# Mutating a nanobody against a Thermicanus RNA 2',3'-cyclic phosphodiesterase

The target was the RNA 2',3'-cyclic phosphodiesterase of Thermicanus, possibly just one domain of it. The site was rich in lysine and arginine, with aromatic side chains among them. Nothing was tested at the bench: the structures and all effects on binding were computed predictions.

Target sequence: MQDKKARVFIAIPFPGDQRPLISSWMEKAKKKIPFKRWVHQDDLHITLQFLGDTPAELLPSVRKKLHLLVQENPPFSLLLTGLGFFGKKEAPRVLWGAVDGVDGAFKQLLTLRQKVVQLMGEIGFQPEERPYRPHLTLARHYMEGEAPFPPLHELERGKRGIPPFPASKEVPLPFLVNEIVLYKTHFGQTPMYEVLDRFPLRGPASPHQYFNAKPS

Starting nanobody: QVQLQESGGGLVQAGGSLRLSCAASGSISSDNIMGWYRQAPGKEREFVAGINTDGDTDYADSVKGRFTISRDNAKNTVYLQMNSLKPEDTAVYYCAVLVLVVDKDGNTPYDEDLYWGQGTQVTVSS

The two are predicted to dock like this:
Amino acid sequence: MQDKKARVFIAIPFPGDQRPLISSWMEKAKKKIPFKRWVHQDDLHITLQFLGDTPAELLPSVRKKLHLLVQENPPFSLLLTGLGFFGKKEAPRVLWGAVDGVDGAFKQLLTLRQKVVQLMGEIGFQPEERPYRPHLTLARHYMEGEAPFPPLHELERGKRGIPPFPASKEVPLPFLVNEIVLYKTHFGQTPMYEVLDRFPLRGPASPHQYFNAKPS
Amino acid sequence: QVQLQESGGGLVQAGGSLRLSCAASGSISSDNIMGWYRQAPGKEREFVAGINTDGDTDYADSVKGRFTISRDNAKNTVYLQMNSLKPEDTAVYYCAVLVLVVDKDGNTPYDEDLYWGQGTQVTVSS
Repeated sequence: MQDKKARVFIAIPFPGDQRPLISSWMEKAKKKIPFKRWVHQDDLHITLQFLGDTPAELLPSVRKKLHLLVQENPPFSLLLTGLGFFGKKEAPRVLWGAVDGVDGAFKQLLTLRQKVVQLMGEIGFQPEERPYRPHLTLARHYMEGEAPFPPLHELERGKRGIPPFPASKEVPLPFLVNEIVLYKTHFGQTPMYEVLDRFPLRGPASPHQYFNAKPS
Repeated sequence: QVQLQESGGGLVQAGGSLRLSCAASGSISSDNIMGWYRQAPGKEREFVAGINTDGDTDYADSVKGRFTISRDNAKNTVYLQMNSLKPEDTAVYYCAVLVLVVDKDGNTPYDEDLYWGQGTQVTVSS
């Protein structure tokens, strides 16, 4: 089998030690909430950029740019703050975990994404023209032949025999962003995404963190 | 919202041929992969063949040299020509498309999604 192209994307993996918490909730929710597909815990991620079908000979250049990027970008923490959806209210196409941050962390995420897009542009990848909307996908394709999708707050607060989602705006779930990953998509596999390489964030602490040390 | 309509399944004797078709409709990004999976009784669903919009193909080892995937981008239709069929090819064949999700306002959430057809039965008698 000759694989001249790989379908790849660059993302922040959801931390492995916290995946069981989200997966436990999803396993209980899937019994009551009829989405066609629920994300495997090892596929949990926040996309930074889809590269698409990429010639294998270009992957060393992608890796080189990402290696340089992470030397200048430190780890940071984000928050899960609840649930959201894309698509129809009564039958969403996507259910996701809402991503936010405190003390400039969300802007740091947006800046990291912008730097990825810039570096990929230098080797010929065109950026998405649409706005970036970071999120943690949990499930896809609510089945319209079923009862209408319940109000979102009922899922968050743990009604209908489902435990509360592990995060809310009132009690957010922090998680560490300490690496970015180059993933390859495998059509028809579960988990769907193969890690081609990991790029730990190793940049120095930002001057904001040093000069504006938080009391926490 | 992608809908997939398969056709072309049926009963055929070993050594025979069948051609499957699948038309995709709805919101399909221009950067997609179409393909086929199959599920025999008591077995897990397995990859058969895939094709991207540039015409690059991939095949499971069990079908290489016997099956040919092709597509018509203008019609968003994928075809699977199955030659030299064996009883082991008996399965429900599912059309699938992997697309980049696009919301109603044209905003892309930077996420991929896999849509499945309802399947078409292929039975190869010995």

Residues are numbered sequentially along each chain, not by an antibody scheme. Each step mutated the reference, the best design up to that point, and was compared with it.

## CDR3 and the flanking loops

Step 1, G106S in CDR3, ranked far higher and became the reference. The glycine had only grazed target R130, and the serine made no steady contact. Nearby, the backbones of binder D103 and T108 gained hydrogen bonds to R130, while T108 lost its earlier packing and side-chain bond there. Serine is less flexible than glycine, so it may have helped by shaping the loop.

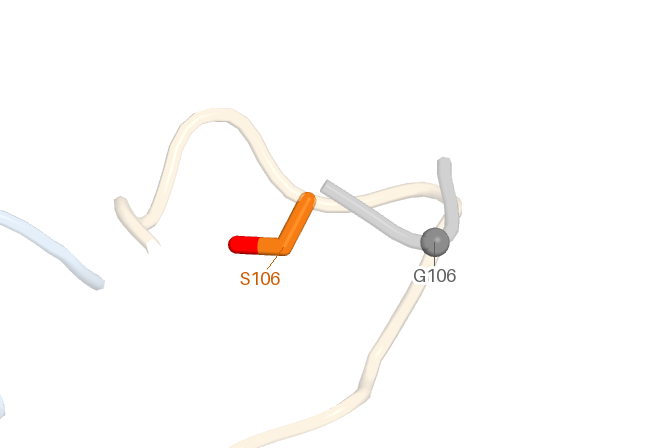
G106S, with the old binder laid onto the new pose; close-ups show old side chains in gray, new ones in orange and target residues in blue, though none is near enough here. Here and below, any dashes link polar atoms that lie close in one sampled model; some don't hold up in repeat predictions, and the text doesn't count them.

Step 2 paired I33F in CDR1 with P109N in CDR3 and ranked far lower, with no reliable pose. Binder I33 had packed against target R7 and F187, and P109 against target F86 and H135. Phenylalanine may have crowded the first spot, or losing proline may have loosened the loop.

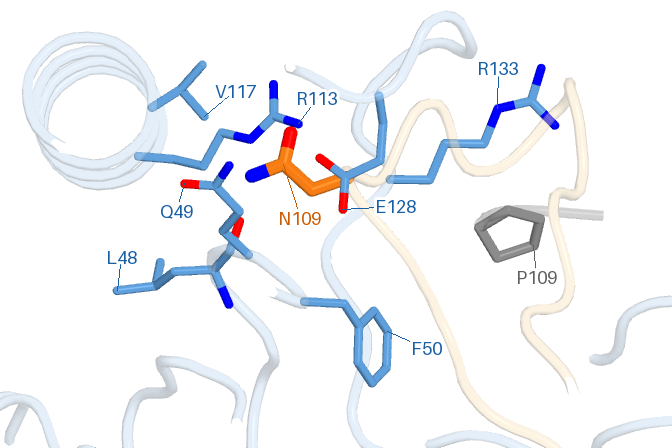
P109N laid onto the earlier pose, with target residues including F50, E128 and R133.

D56S, in CDR2, ranked lower in step 3. The aspartate had rested against target K4, whereas serine found no lasting partner. Salt bridges from binder D54 to target K5 and from binder D113 to target R37 also disappeared. An acid beside two lysines had plausibly helped position this loop.

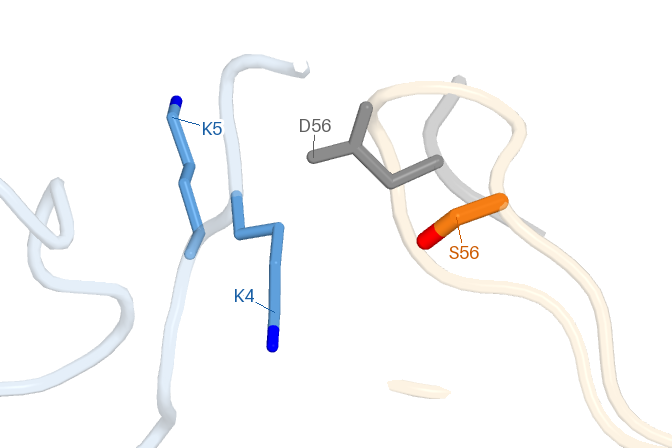
D56S with target K4 and K5.

Step 4 combined T108G, Y110R and D111S in CDR3 and ranked about level, so the reference stayed. G108 kept the backbone hydrogen bond to target R130. R110 gave up the tyrosine's packing on target F50 and R130 but formed a salt bridge with target E128. S111 replaced a salt bridge to target R140 with a hydrogen bond. These exchanges may have offset one another.

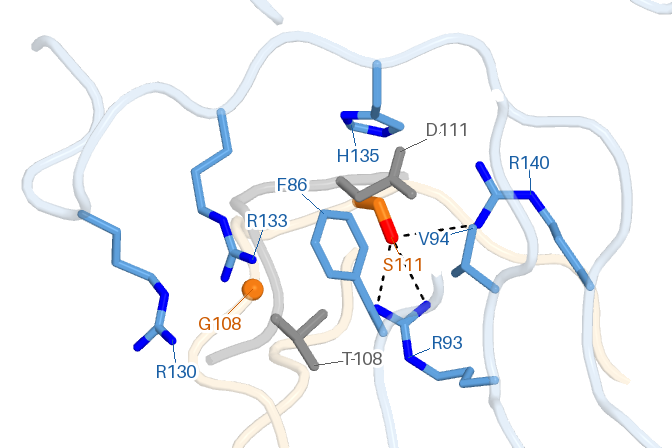
D111S and T108G with target residues including R93, R130 and R140.

## Around target F187

In step 5, G35A, D56E and D111P together ranked far lower and left the placement uncertain. Binder G35 had been just within reach of target F187, D56 had lain against target K4, and D111 had paired with target R140. Proline removes that charge and restricts the backbone, but the other two mutations could also have contributed.

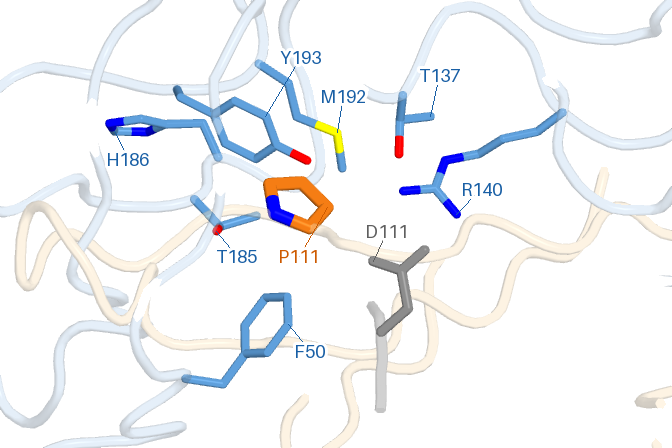
D111P laid onto the earlier pose, with target residues including F50, R140 and T185.

L98D and V102A, both in CDR3, ranked far lower in step 6, without a dependable pose. Binder L98 had packed on target F187 and M192, while V102 had merely brushed target R130. L98D was the likelier cause, since a charge is costly to bury against nonpolar side chains.

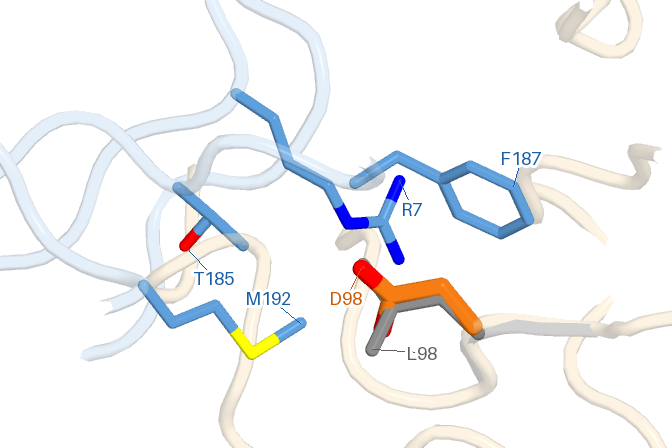
L98D laid onto the earlier pose, with target R7, T185, F187 and M192.

Step 7 joined L98D to I33E and L100S; it ranked far lower and yielded no credible complex. Binder I33 and L98 had both touched target F187, and L100 had leaned on target F50. Making these positions polar probably stripped away hydrophobic packing, though their separate effects were unknown.

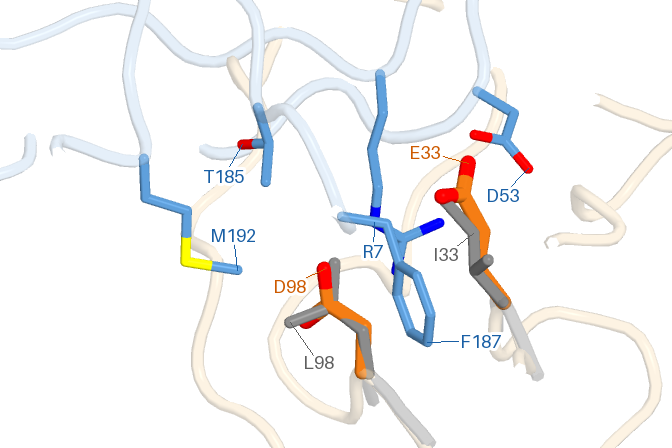
L98D and I33E laid onto the earlier pose, with target residues including R7, F187 and M192.

L114G alone, in CDR3, ranked far lower in step 8. The leucine had packed against target R37 and F187, but glycine only skimmed R37. The binder shifted, and its framework residue F47 lost contact with target F187 and G188. New contacts appeared, including a salt bridge from binder D56 to target K5, but apparently could not replace the leucine's support.

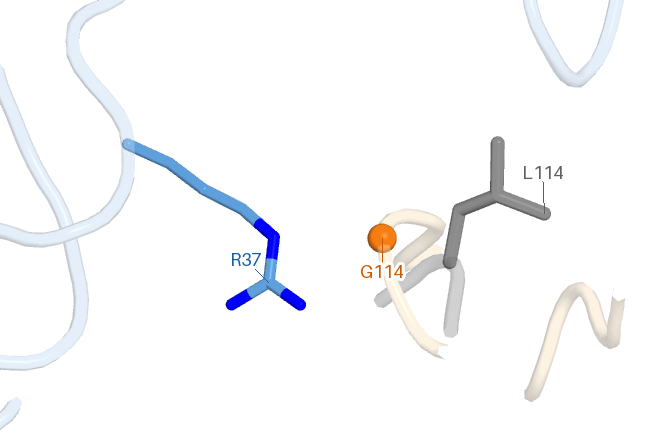
L114G with target R37, the old binder laid onto the new pose.

## The arginines and their neighbors

Step 9 made a single CDR3 mutation, D113N, which ranked far lower and could not be placed with confidence. The aspartate had formed salt bridges with target R37, R93 and R140, and a hydrogen bond with target H141. Asparagine is nearly the same size but neutral, which suggested that this arginine cluster needed a negative charge.

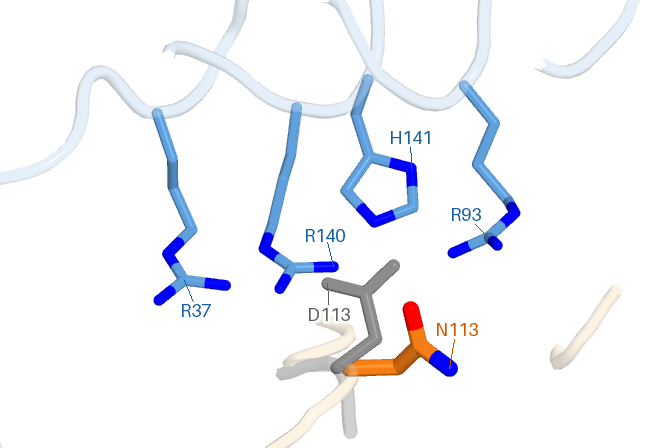
D113N laid onto the earlier pose, with target R37, R93, R140 and H141.

With D31E, A96P and Y115R, step 10 ranked far lower, and its pose was unreliable. Binder D31, in CDR1, had held target R7 through a salt bridge and a backbone hydrogen bond. In CDR3, A96 had packed on target F187 and Y115 on target H141. A longer acid, a proline in a strand or an added positive charge could each have been disruptive.

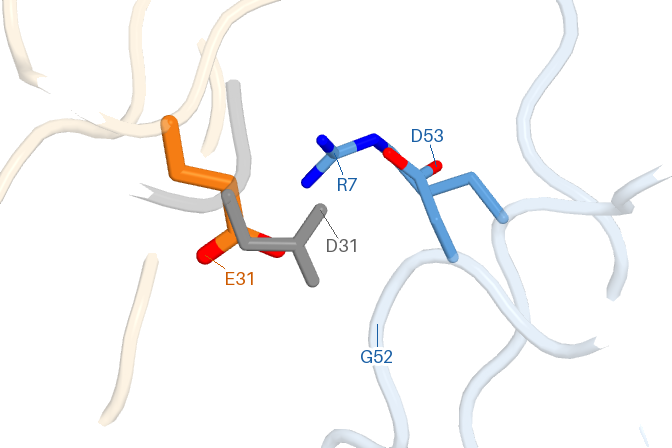
D31E with target R7, G52 and D53.

N32S in CDR1 and Y110H in CDR3 ranked lower in step 11. Binder N32 had lightly touched target R7 and D53, and serine made no steady contact. H110 still packed on target F50 and E128 and added a hydrogen bond to E128, but no longer lay against target R130. That loss may have mattered, although step 4 had absorbed it in a different combination.

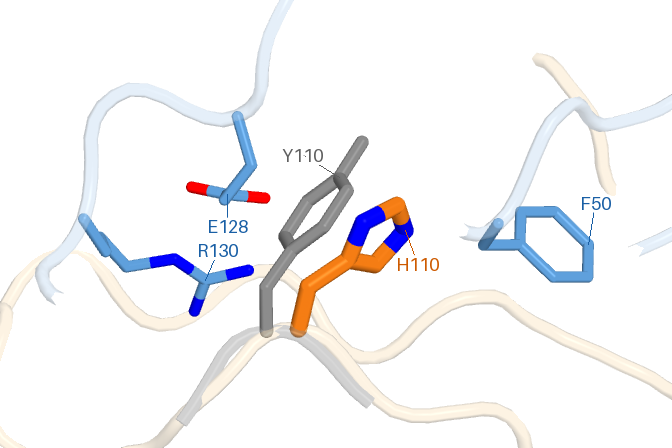
Y110H with target F50, E128 and R130.

Step 12 brought G50S in CDR2 together with V102R and T108G in CDR3. It ranked higher, and all three were carried forward. Binder S50 packed on target F187, which glycine had not steadily reached. R102 sat near the like charge of target R130, and G108 lost the backbone bond to R130, only grazing target F86 and R133. Binder D103 also let go of R130 and settled against target F86, G87 and R93. The added packing may have outweighed these costs, but no mutation could be credited alone.

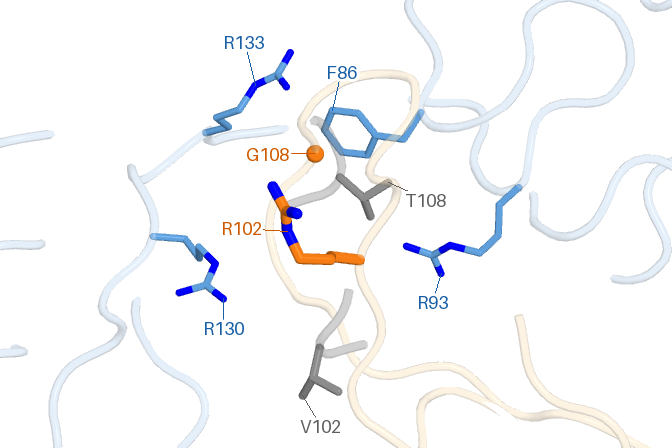
T108G and V102R with target F86, R93, R130 and R133.

## CDR1 and the target's N-terminal end

I33V in CDR1 with D54G in CDR2 ranked higher in step 13 and became the reference. The smaller valine kept isoleucine's packing on target R7 and F187. Glycine gave up the aspartate's packing and salt bridge with target K5. The contacts did not explain the gain, but they showed that this salt bridge was dispensable here.

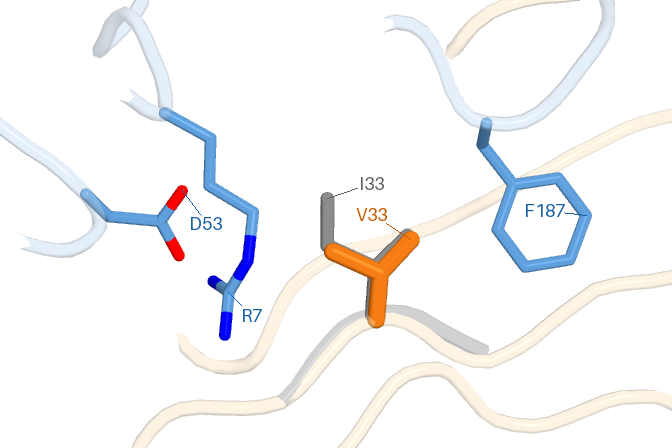
I33V with target R7, D53 and F187.

Step 14 introduced G35R, D58E and Y115T, and ranked far lower, with no trustworthy pose. Binder G35 and D58 had only slight contact with target F187 and K4, respectively, while Y115 had packed on target H141. Arginine may not have fitted where glycine had been, or threonine may have been too small to replace the ring.

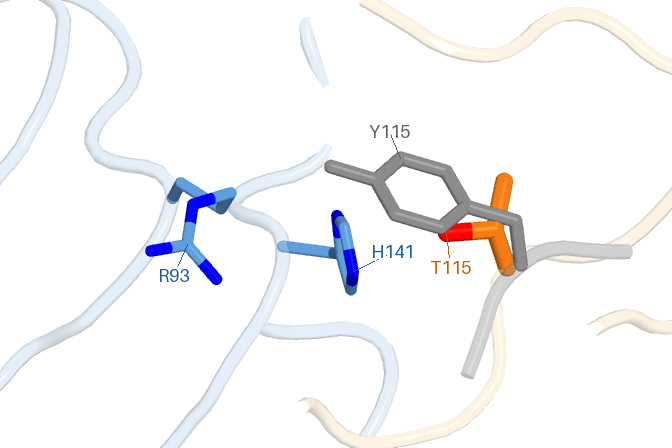
Y115T laid onto the earlier pose, with target R93 and H141.

## The base of CDR3

N32Y with L114F ranked lower in step 15. Like the asparagine before it, binder Y32 hardly touched target R7 and D53. F114 packed on target R37, F187 and M192, but lacked leucine's backbone hydrogen bond to target H141. Binder D111 also lost a salt bridge to target R93. The larger ring may have displaced the loop, though N32Y was not tested separately.

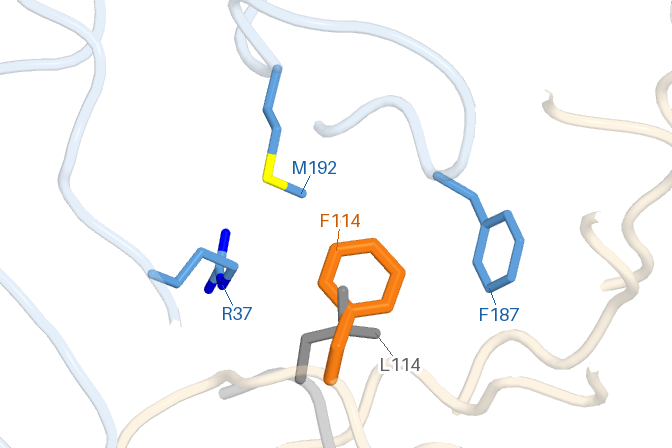
L114F with target R37, F187 and M192.

In step 16, D113E ranked far lower. Glutamate kept the salt bridge to target R93 and the hydrogen bond to target H141, but lost the bridges to target R37 and R140. Binder D31 also lost its bridge to target R7. Read alongside D113N, this suggested that the position needed aspartate's short reach as well as its charge.

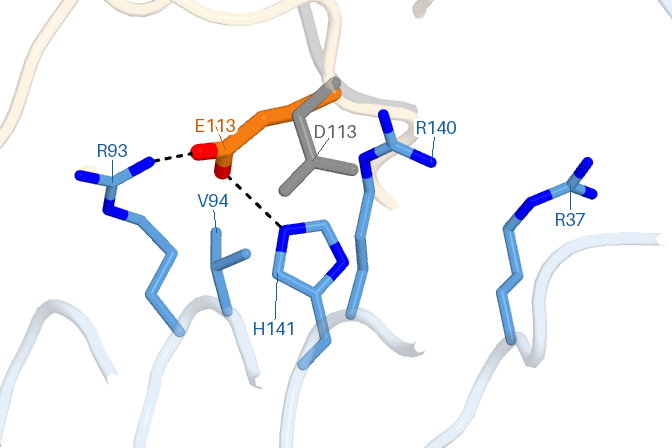
D113E with target R37, R93, V94, R140 and H141.

Step 17, L114S, ranked far lower. Serine still touched target F187, but its backbone bonded to target K36 instead of H141. Binder F47 and S50 both came away from F187, despite new polar contacts elsewhere. Taken with glycine and phenylalanine, this pointed to a medium-sized nonpolar side chain as the best fit.

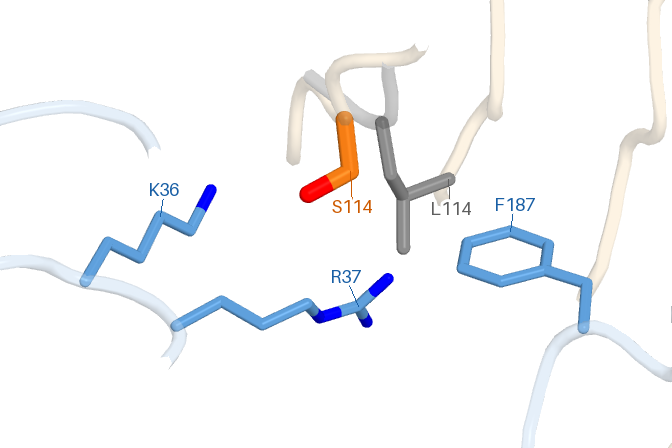
L114S with target K36, R37 and F187.

## What the target wants from a binder

The best design came from step 13 and carried I33V, G50S, D54G, V102R, G106S and T108G. It ranked far higher than the start, with a confidently predicted interface.

Final nanobody: QVQLQESGGGLVQAGGSLRLSCAASGSISSDNVMGWYRQAPGKEREFVASINTGGDTDYADSVKGRFTISRDNAKNTVYLQMNSLKPEDTAVYYCAVLVLVRDKDSNGPYDEDLYWGQGTQVTVSS

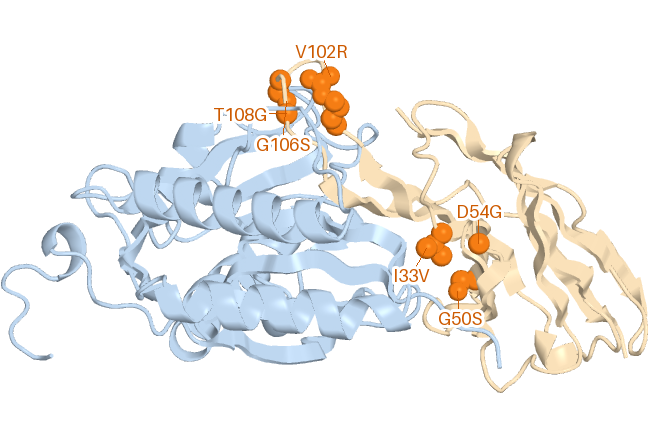
The final complex, with the target in pale blue, the binder in pale orange and side chains that differ from the start as orange spheres.

The predictions favored acids facing the target's basic residues. The clearest case was aspartate at binder 113, among target R37, R93 and R140. Aspartate at binder 56, beside target K4, was also preferred to serine. Binder D31 and E112 paired with target R7, though neither was tested alone.

They also favored close, largely nonpolar packing around target F187, supplied by binder V33, Y37, F47, S50, A96, L98 and L114, with the strongest evidence for leucine at 114. Binder L100 covered target F50, and Y115 lay against target H141. Serine was preferred to glycine at binder 106, and in the best design it hydrogen-bonded to target G87 and R133.

The predictions argued against neutralizing or lengthening binder D113 and against shrinking L114. Less certainly, because these mutations came in groups, they also argued against charges facing target F187 and new prolines in CDR3.